# Fitting a helical minibinder to a fungal BRCT domain protein

A surface made of short strands and proline-containing loops poses a mixed chemical problem. Nonpolar side chains lie beside exposed backbone groups and charged residues, so a binder must cover the oily patches while leaving polar groups with either a partner or access to water. The target here, a BRCT domain-containing protein from Boletales, presents such a surface to a helical minibinder of 89 residues.

The target sequence, possibly a single domain of the protein, is: MPPFYELAVARFGQSSSKPKWVIVVIFSPSSGHSLIYQIAGSSADYSMEAPQSVTLKEGENGYSGKVPVGLADSEKLHQLHATLASIPIVHGNSAWSSHNWVMEGISALRKVEGYHIDKHVTSQWVSERLGEK

The starting binder is: SELRRAEEEAENLEVFLDFLASGRIEVSSKIVSAIAAWIRELIGYSPSTDRAVYAIARKARARVGDSTPEKRALRAVLDAAMREVRRRQ

Structure prediction before any mutation:
């Protein structure tokens, strides 16, 4: 088992709607075997889903790219889950979305032992690398 | 299989070293020790894994600077990895 996995922000969704951001841990770079962490719902009822296994393959299941943001200690995935589950979810605010949740999650992870986050990561930095305008 | 697992670990080692060599995260003594231990576990698994480790170490070694003691230690770990792979051939 590797001591670290790639931590990334991945984009899901159709081009006709605001793209969804999720946090992903990539177990296998070549196959795309990964674990995703996300919120689901709408501004009225967002909630965090249980982590899900997915295969990241361009154009499948709405996946349309990722931005590597850091490294996650392979023995500390429960700390990743716990950290993301602690992020306050905002309801009733149409300006708050999965983008905010993901960025708050990355900010919290900077303080977690075993998580090494690229210093340059901001919402704008991620958006630019995903090719969003 | 154990061969498939070793190949996946070498792929992850490449991702890790790319983060370090590109300066996206800080090279620390703890990280250098983790890489050294990880490489030691990977070398000797199969000839194909040895070749992958050698290529990954060579590529990262060419990109890692020497501006800090930790970067110099990382370069030494990568040099030792390449020597060990050659010794086994």
């Amino acid at each position: 088992m590797p001591p670290f996995y790639e931590l990334a922000v991945a984009r899901f969704g159709q081009s006709s709607s605001k793209p969804k951001w999720v946090i992903v841990v990539i177990f296998s770079p070549s196959s795309g075997h990964s674990l995703i962490y996300q919120i689901a719902g709408s501004s009225a009822d967002y909630s965090m889903e249980a982590p899900q296994s997915v295969t990241l393959k361009e154009g499948e299941n709405g996946y349309s790219g990722k931005v590597p943001v850091g490294l996650a200690d392979s023995e500390k995935l429960h700390q990743l889950h716990a950290t993301l589950a602690s992020i306050p979810i905002v309801h009733g605010n149409s300006a708050w979305s999965s983008h905010n949740w993901v960025m708050e999650g990355i900010s919290a992870l900077r303080k977690v032992e075993g998580y090494h986050i690229d210093k340059h990561v901001t919402s704008q930095w991620v958006s630019e690398r995903l090719g969003e305008k | 299989s154990e061969l498939r697992r070793a190949e996946e670990e070498a792929e992850n080692l490449e991702v890790f070293l790319d983060f370090l060599a590109s300066g996206r995260i800080e090279v620390s003594s703890k990280i250098v020790s983790a890489i050294a231990a990880w490489i030691r576990e990977l070398i000797g698994y199969s000839p194909s894994t040895d070749r992958a480790v050698y290529a990954i170490a060579r590529k990262a070694r060419a990109r890692v600077g020497d501006s800090t003691p930790e970067k110099r230690a990382l370069r030494a770990v990568l040099d030792a990895a390449m020597r060990e792979v050659r010794r086994r051939q």

All structures and binding effects described here are computed, and however reasonable they seem, none has been measured. Each design makes one edit to the working design, the best-ranked sequence up to that point, and is compared with it.

## 1. R24I

With R24I, the design ranks far worse than the start. Binder R24 sits in the loop after helix 1, where it forms a hydrogen bond to the backbone of target P68 and a salt bridge with target D118. Isoleucine's side chain can make neither interaction, which is a plausible cause. The edited binder cannot be placed reliably on the target, however, so its contacts are unknown. Arginine stays.

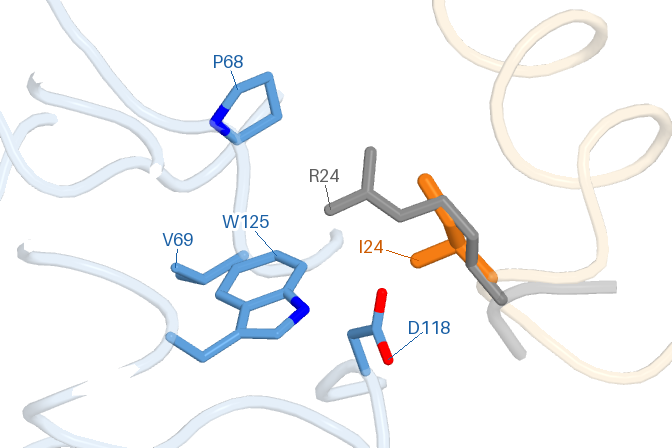
R24I beside target P68, V69, D118 and W125, with the old side chain in gray, the new one in orange and target residues in blue. Throughout, dashed lines are the polar contacts of just the one model drawn; the description keeps to bonds found in a majority of the models.

## 2. E11Y

Predicted affinity decreases with E11Y, in helix 1. The glutamate rests against target P29 and hydrogen-bonds to target S30, whereas tyrosine keeps only the proline contact. Binder N12 also loses its hydrogen bond to the backbone of target F27. A new bond from binder E8 to target S28 apparently does not repay these losses, and the edit is dropped.

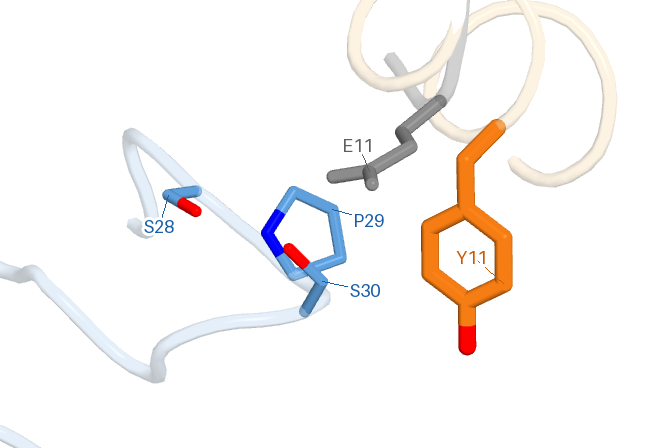
E11Y next to target S28, P29 and S30.

## 3. T49I

The T49I design scores above the start and becomes the working design. Position 49 lies in helix 3, and neither threonine nor isoleucine makes lasting contact with the target, so the contacts do not explain the gain. Isoleucine is more hydrophobic and generally suits a helix better, and it may help the binder's own fold.

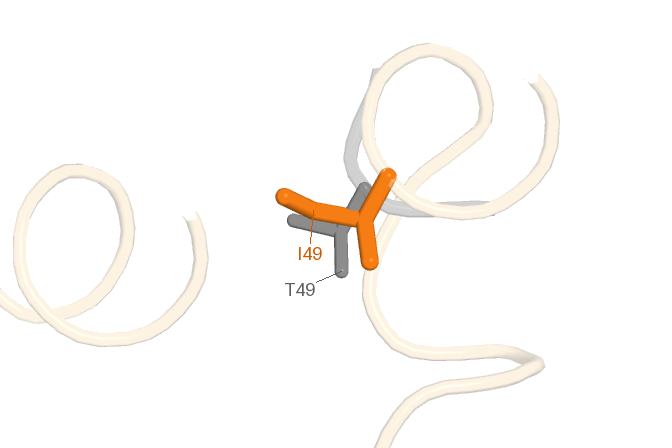
T49I, with no target residue near enough to be drawn.

## 4. F19I

F19I makes the modelled interface deteriorate sharply. From helix 1, the phenylalanine ring lies along target strand residues P68, V69, G70 and L71, of which isoleucine reaches only L71. Binder I25 gains contact with target G70, but binder R24 loses its bond to the target P68 backbone. A short, branched side chain seems unable to cover the strand as a flat ring does, and F19 is kept.

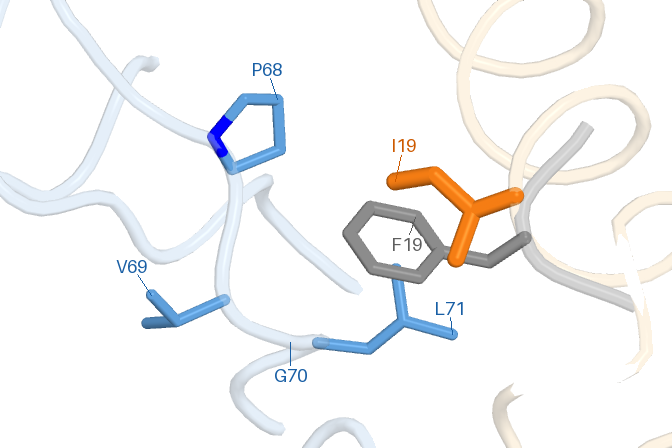
F19I against target P68, V69, G70 and L71.

## 5. E8H

The design carrying E8H ranks worse than the working design. This helix 1 position only grazes target S28, whether it holds glutamate or histidine. The differences appear nearby: binder E11 loses a hydrogen bond to the backbone of target S30, and binder N12 loses contact with target P29. The edit may disturb how the helix meets this loop, and it is set aside.

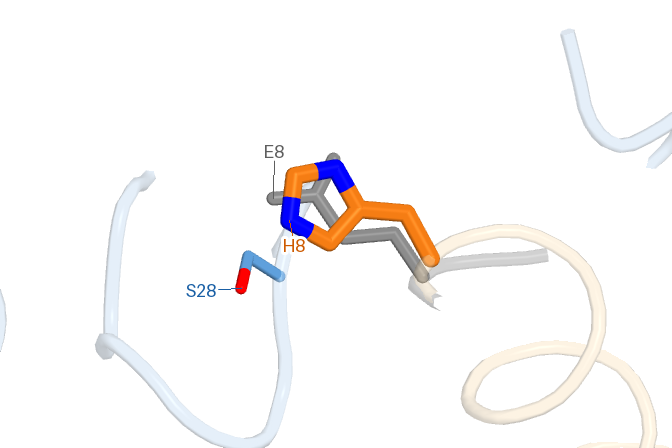
E8H near target S28.

## 6. E8Y

With E8Y, predicted affinity decreases. Tyrosine makes fuller contact with target S28 than glutamate does, yet binder N12 again parts from target P29. Both rings tried at position 8 share this loss, which suggests that bulk here compromises the fit one helical turn away. Glutamate remains.

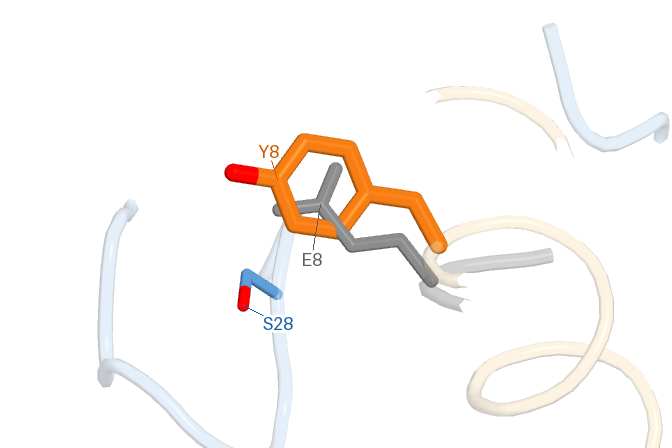
E8Y beside target S28.

## 7. E9S

The modelled interface improves with E9S, which joins T49I in the working design. In helix 1, glutamate touches target M1 and P2 and hydrogen-bonds to the M1 backbone. Serine retains only the P2 contact, so the contacts alone do not account for the gain. One possibility is that holding a long side chain against a mobile chain end costs more than the hydrogen bond returns.

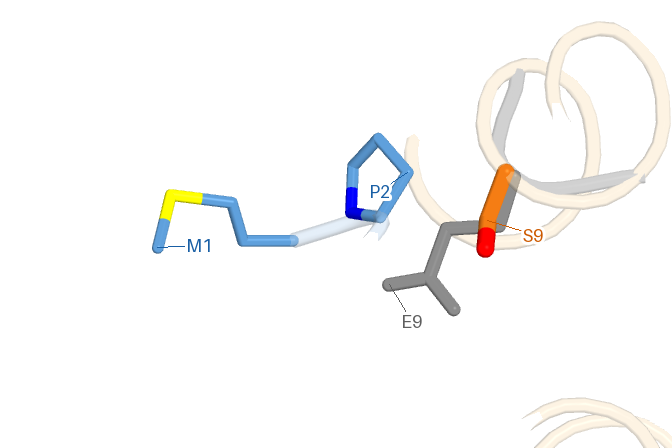
E9S with target M1 and P2.

## 8. R24M

The R24M design scores far below the working design. Methionine still lies against target D118 but cannot form the salt bridge. The hydrogen bond to the target P68 backbone disappears, as does a backbone-to-backbone bond with target K119 present in the working design. In helix 2, binder K30 loses its salt bridge to target E113, and binder I31 leaves target H116.

Both nonpolar replacements, one branched and one long and flexible, fare badly. The site therefore appears to need arginine's charge and hydrogen bonding, and R24 is retained.

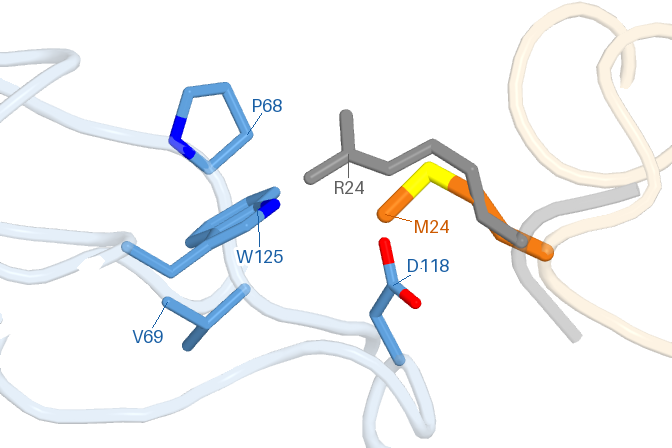
R24M among target P68, V69, D118 and W125.

## 9. V15A

Predicted affinity decreases steeply with V15A. Valine, in helix 1, sits against target strand residue E6, which alanine scarcely reaches. Even a charged residue such as glutamate offers methylene groups for nonpolar contact, and shortening its partner probably leaves a gap in the middle of the interface. Valine stays.

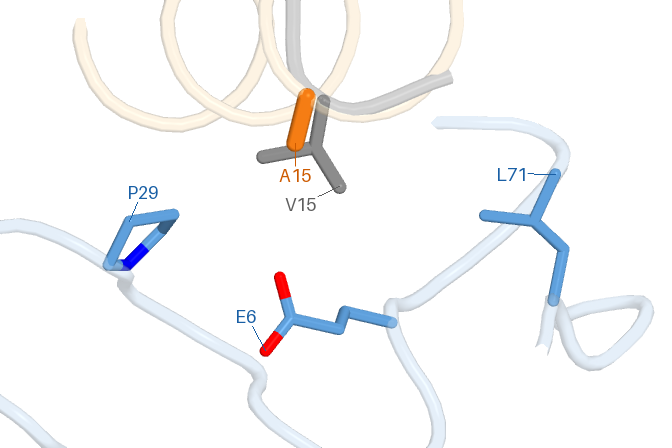
V15A facing target E6, P29 and L71.

## 10. V85I

V85I leaves the ranking essentially unchanged. The position is in helix 4, and neither side chain engages the target consistently. A neutral result is reasonable for one added methylene group outside the interface, and the working design keeps valine.

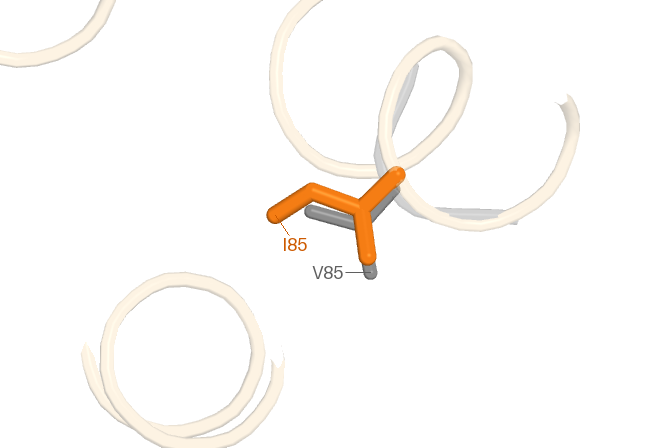
V85I, with no target residue within drawing distance.

## 11. W38L

The W38L design scores about level with the working design. Tryptophan, in helix 2, covers target P2 and P3, while leucine touches only P3. Meanwhile binder F16 gains contact with both prolines, and binder E11 settles against target S30. These adjustments may compensate for the missing ring. The edit is not carried forward.

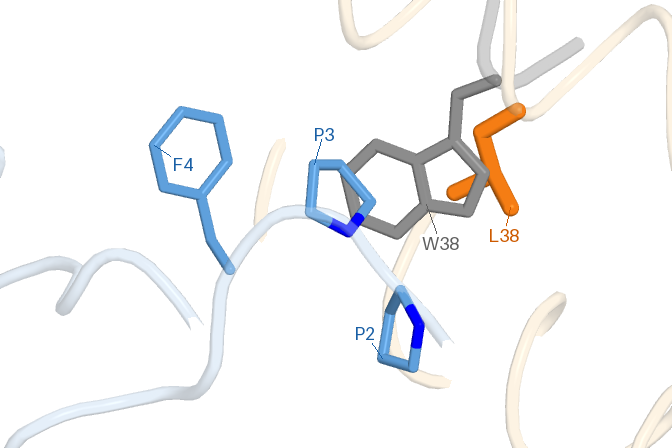
W38L alongside target P2, P3 and F4.

## 12. F16Y

With F16Y, the modelled interface deteriorates. Either ring reaches from helix 1 to target F4 and L71, so the contacts show no obvious cause. The added hydroxyl may crowd the site, or it may be shielded from water without finding a hydrogen-bond partner. The working design is unchanged.

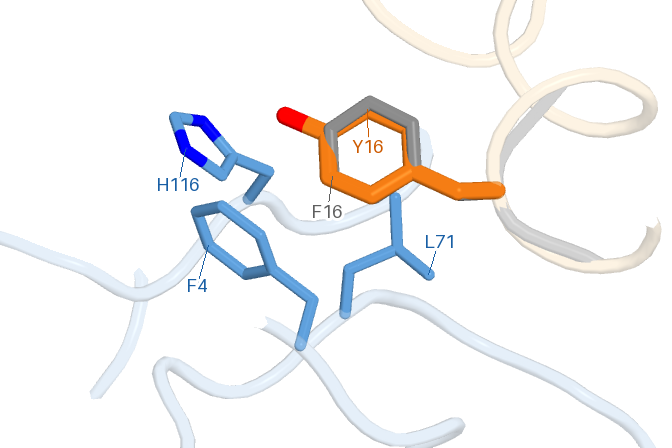
F16Y near target F4, L71 and H116.

## 13. N12H

The N12H design ranks far worse. Asparagine, in helix 1, fits between target P2 and P29 and hydrogen-bonds to the backbone of target F27. Histidine preserves these interactions and also presses against target Y5 and F27, but binder E11 loses its hydrogen bond to target S30. The ring may be too large for the recess, touching more of the target while fitting it less well. N12 is kept.

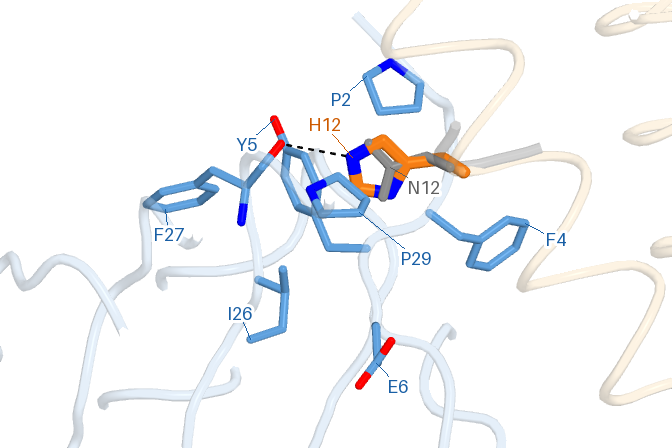
N12H surrounded by target residues including P2, Y5, F27 and P29.

## 14. F19L

With F19L, the design scores below the working design. Leucine holds on to target L71 but gives up target P68, V69 and G70. Binder I25 gains contact with target G70 and L71, and binder R24 with target W125. The penalty is milder than for isoleucine, perhaps because R24 keeps its bond to the target backbone this time. Phenylalanine remains in place.

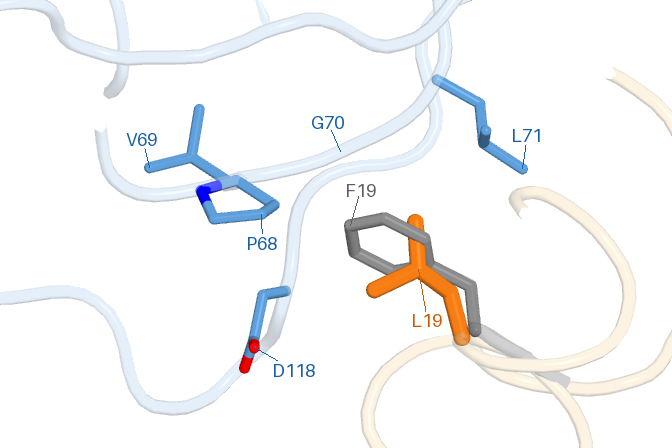
F19L beside target P68, V69, G70, L71 and D118.

## 15. F19K

F19K causes a large decrease in predicted affinity. Lysine runs along target E6, G70 and L71 and forms salt bridges with target E6 and D118. However, the ring's contacts with target P68 and V69 vanish, and binder R24 loses its bond to the P68 backbone, as it does with F19I. The new charge pairs probably cannot offset these losses and the cost of stripping water from lysine. The edit is dropped.

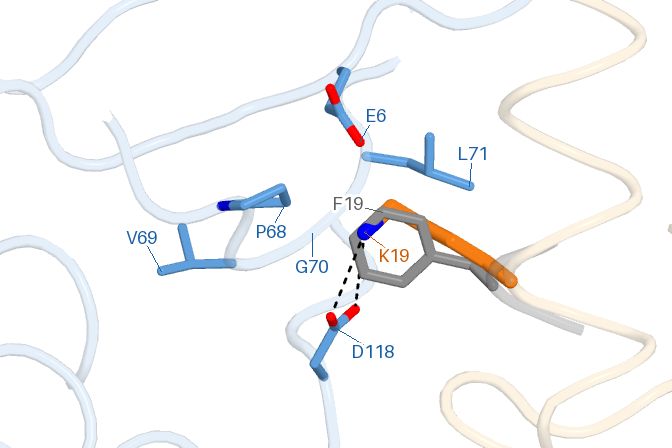
F19K with target E6, P68, V69, G70, L71 and D118.

## 16. F16A

The F16A design ranks better and becomes the working design. Alanine gives up the ring's contact with target F4 but still touches target L71. Along helix 1, binder E8 gains a hydrogen bond to target S28, binder N12 meets target Y5, and binder V15 reaches target P29. Removing bulk may let the helix seat more closely, an interpretation that also fits the poorer result with the larger tyrosine.

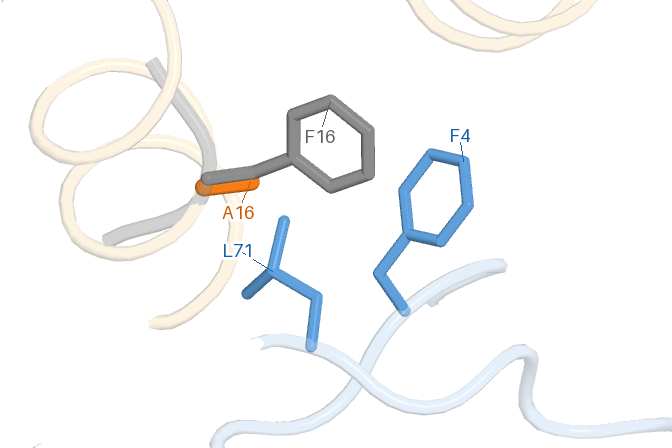
F16A opposite target F4 and L71.

## The resulting binder

The best design overall combines T49I, E9S and F16A. It ranks far better than the start, and its interface is predicted with confidence.

Its sequence is: SELRRAEESAENLEVALDFLASGRIEVSSKIVSAIAAWIRELIGYSPSIDRAVYAIARKARARVGDSTPEKRALRAVLDAAMREVRRRQ

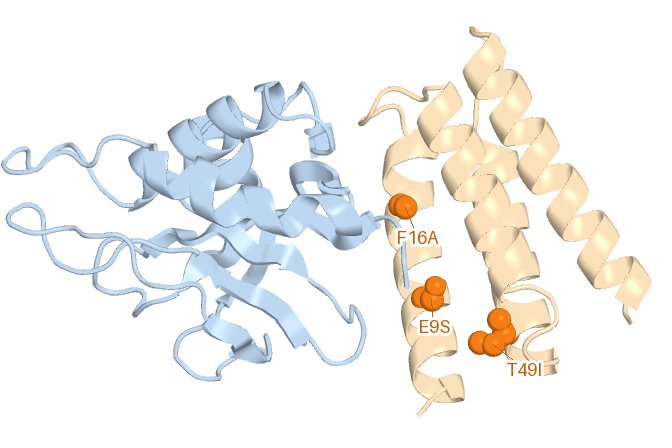
The whole final complex, with the target in pale blue, the binder in pale orange and side chains that differ from the start as orange spheres.

## What this target wants from a binder

The predictions favor an interface carried by binder helix 1 and the loop after it. Position 19 does best with a flat phenylalanine ring across the target strand from P68 to L71. Position 24 calls for arginine, which pairs with target D118 and bonds to the target P68 backbone. Valine at position 15 supplies nonpolar bulk against target E6, and a compact asparagine at position 12 bonds to the target F27 backbone. Glutamates at positions 8 and 11 provide hydrogen bonds to target S28 and S30.

Small side chains are favored at binder positions 9 and 16, as serine and alanine, and isoleucine at position 49 helps from outside the interface. Binder position 38 accepts either tryptophan or leucine near the target's N-terminal prolines. In the final model, binder I25 and I31 flank target H116 and binder K30 pairs with target E113, although no edit tests these positions.

The predictions argue against nonpolar replacements for binder R24, aliphatic side chains or lysine at position 19, shortening V15, and rings at positions 8, 11 and 12. An added contact or salt bridge is no guarantee of higher predicted affinity, so each side chain is best judged together with its effect on its neighbors.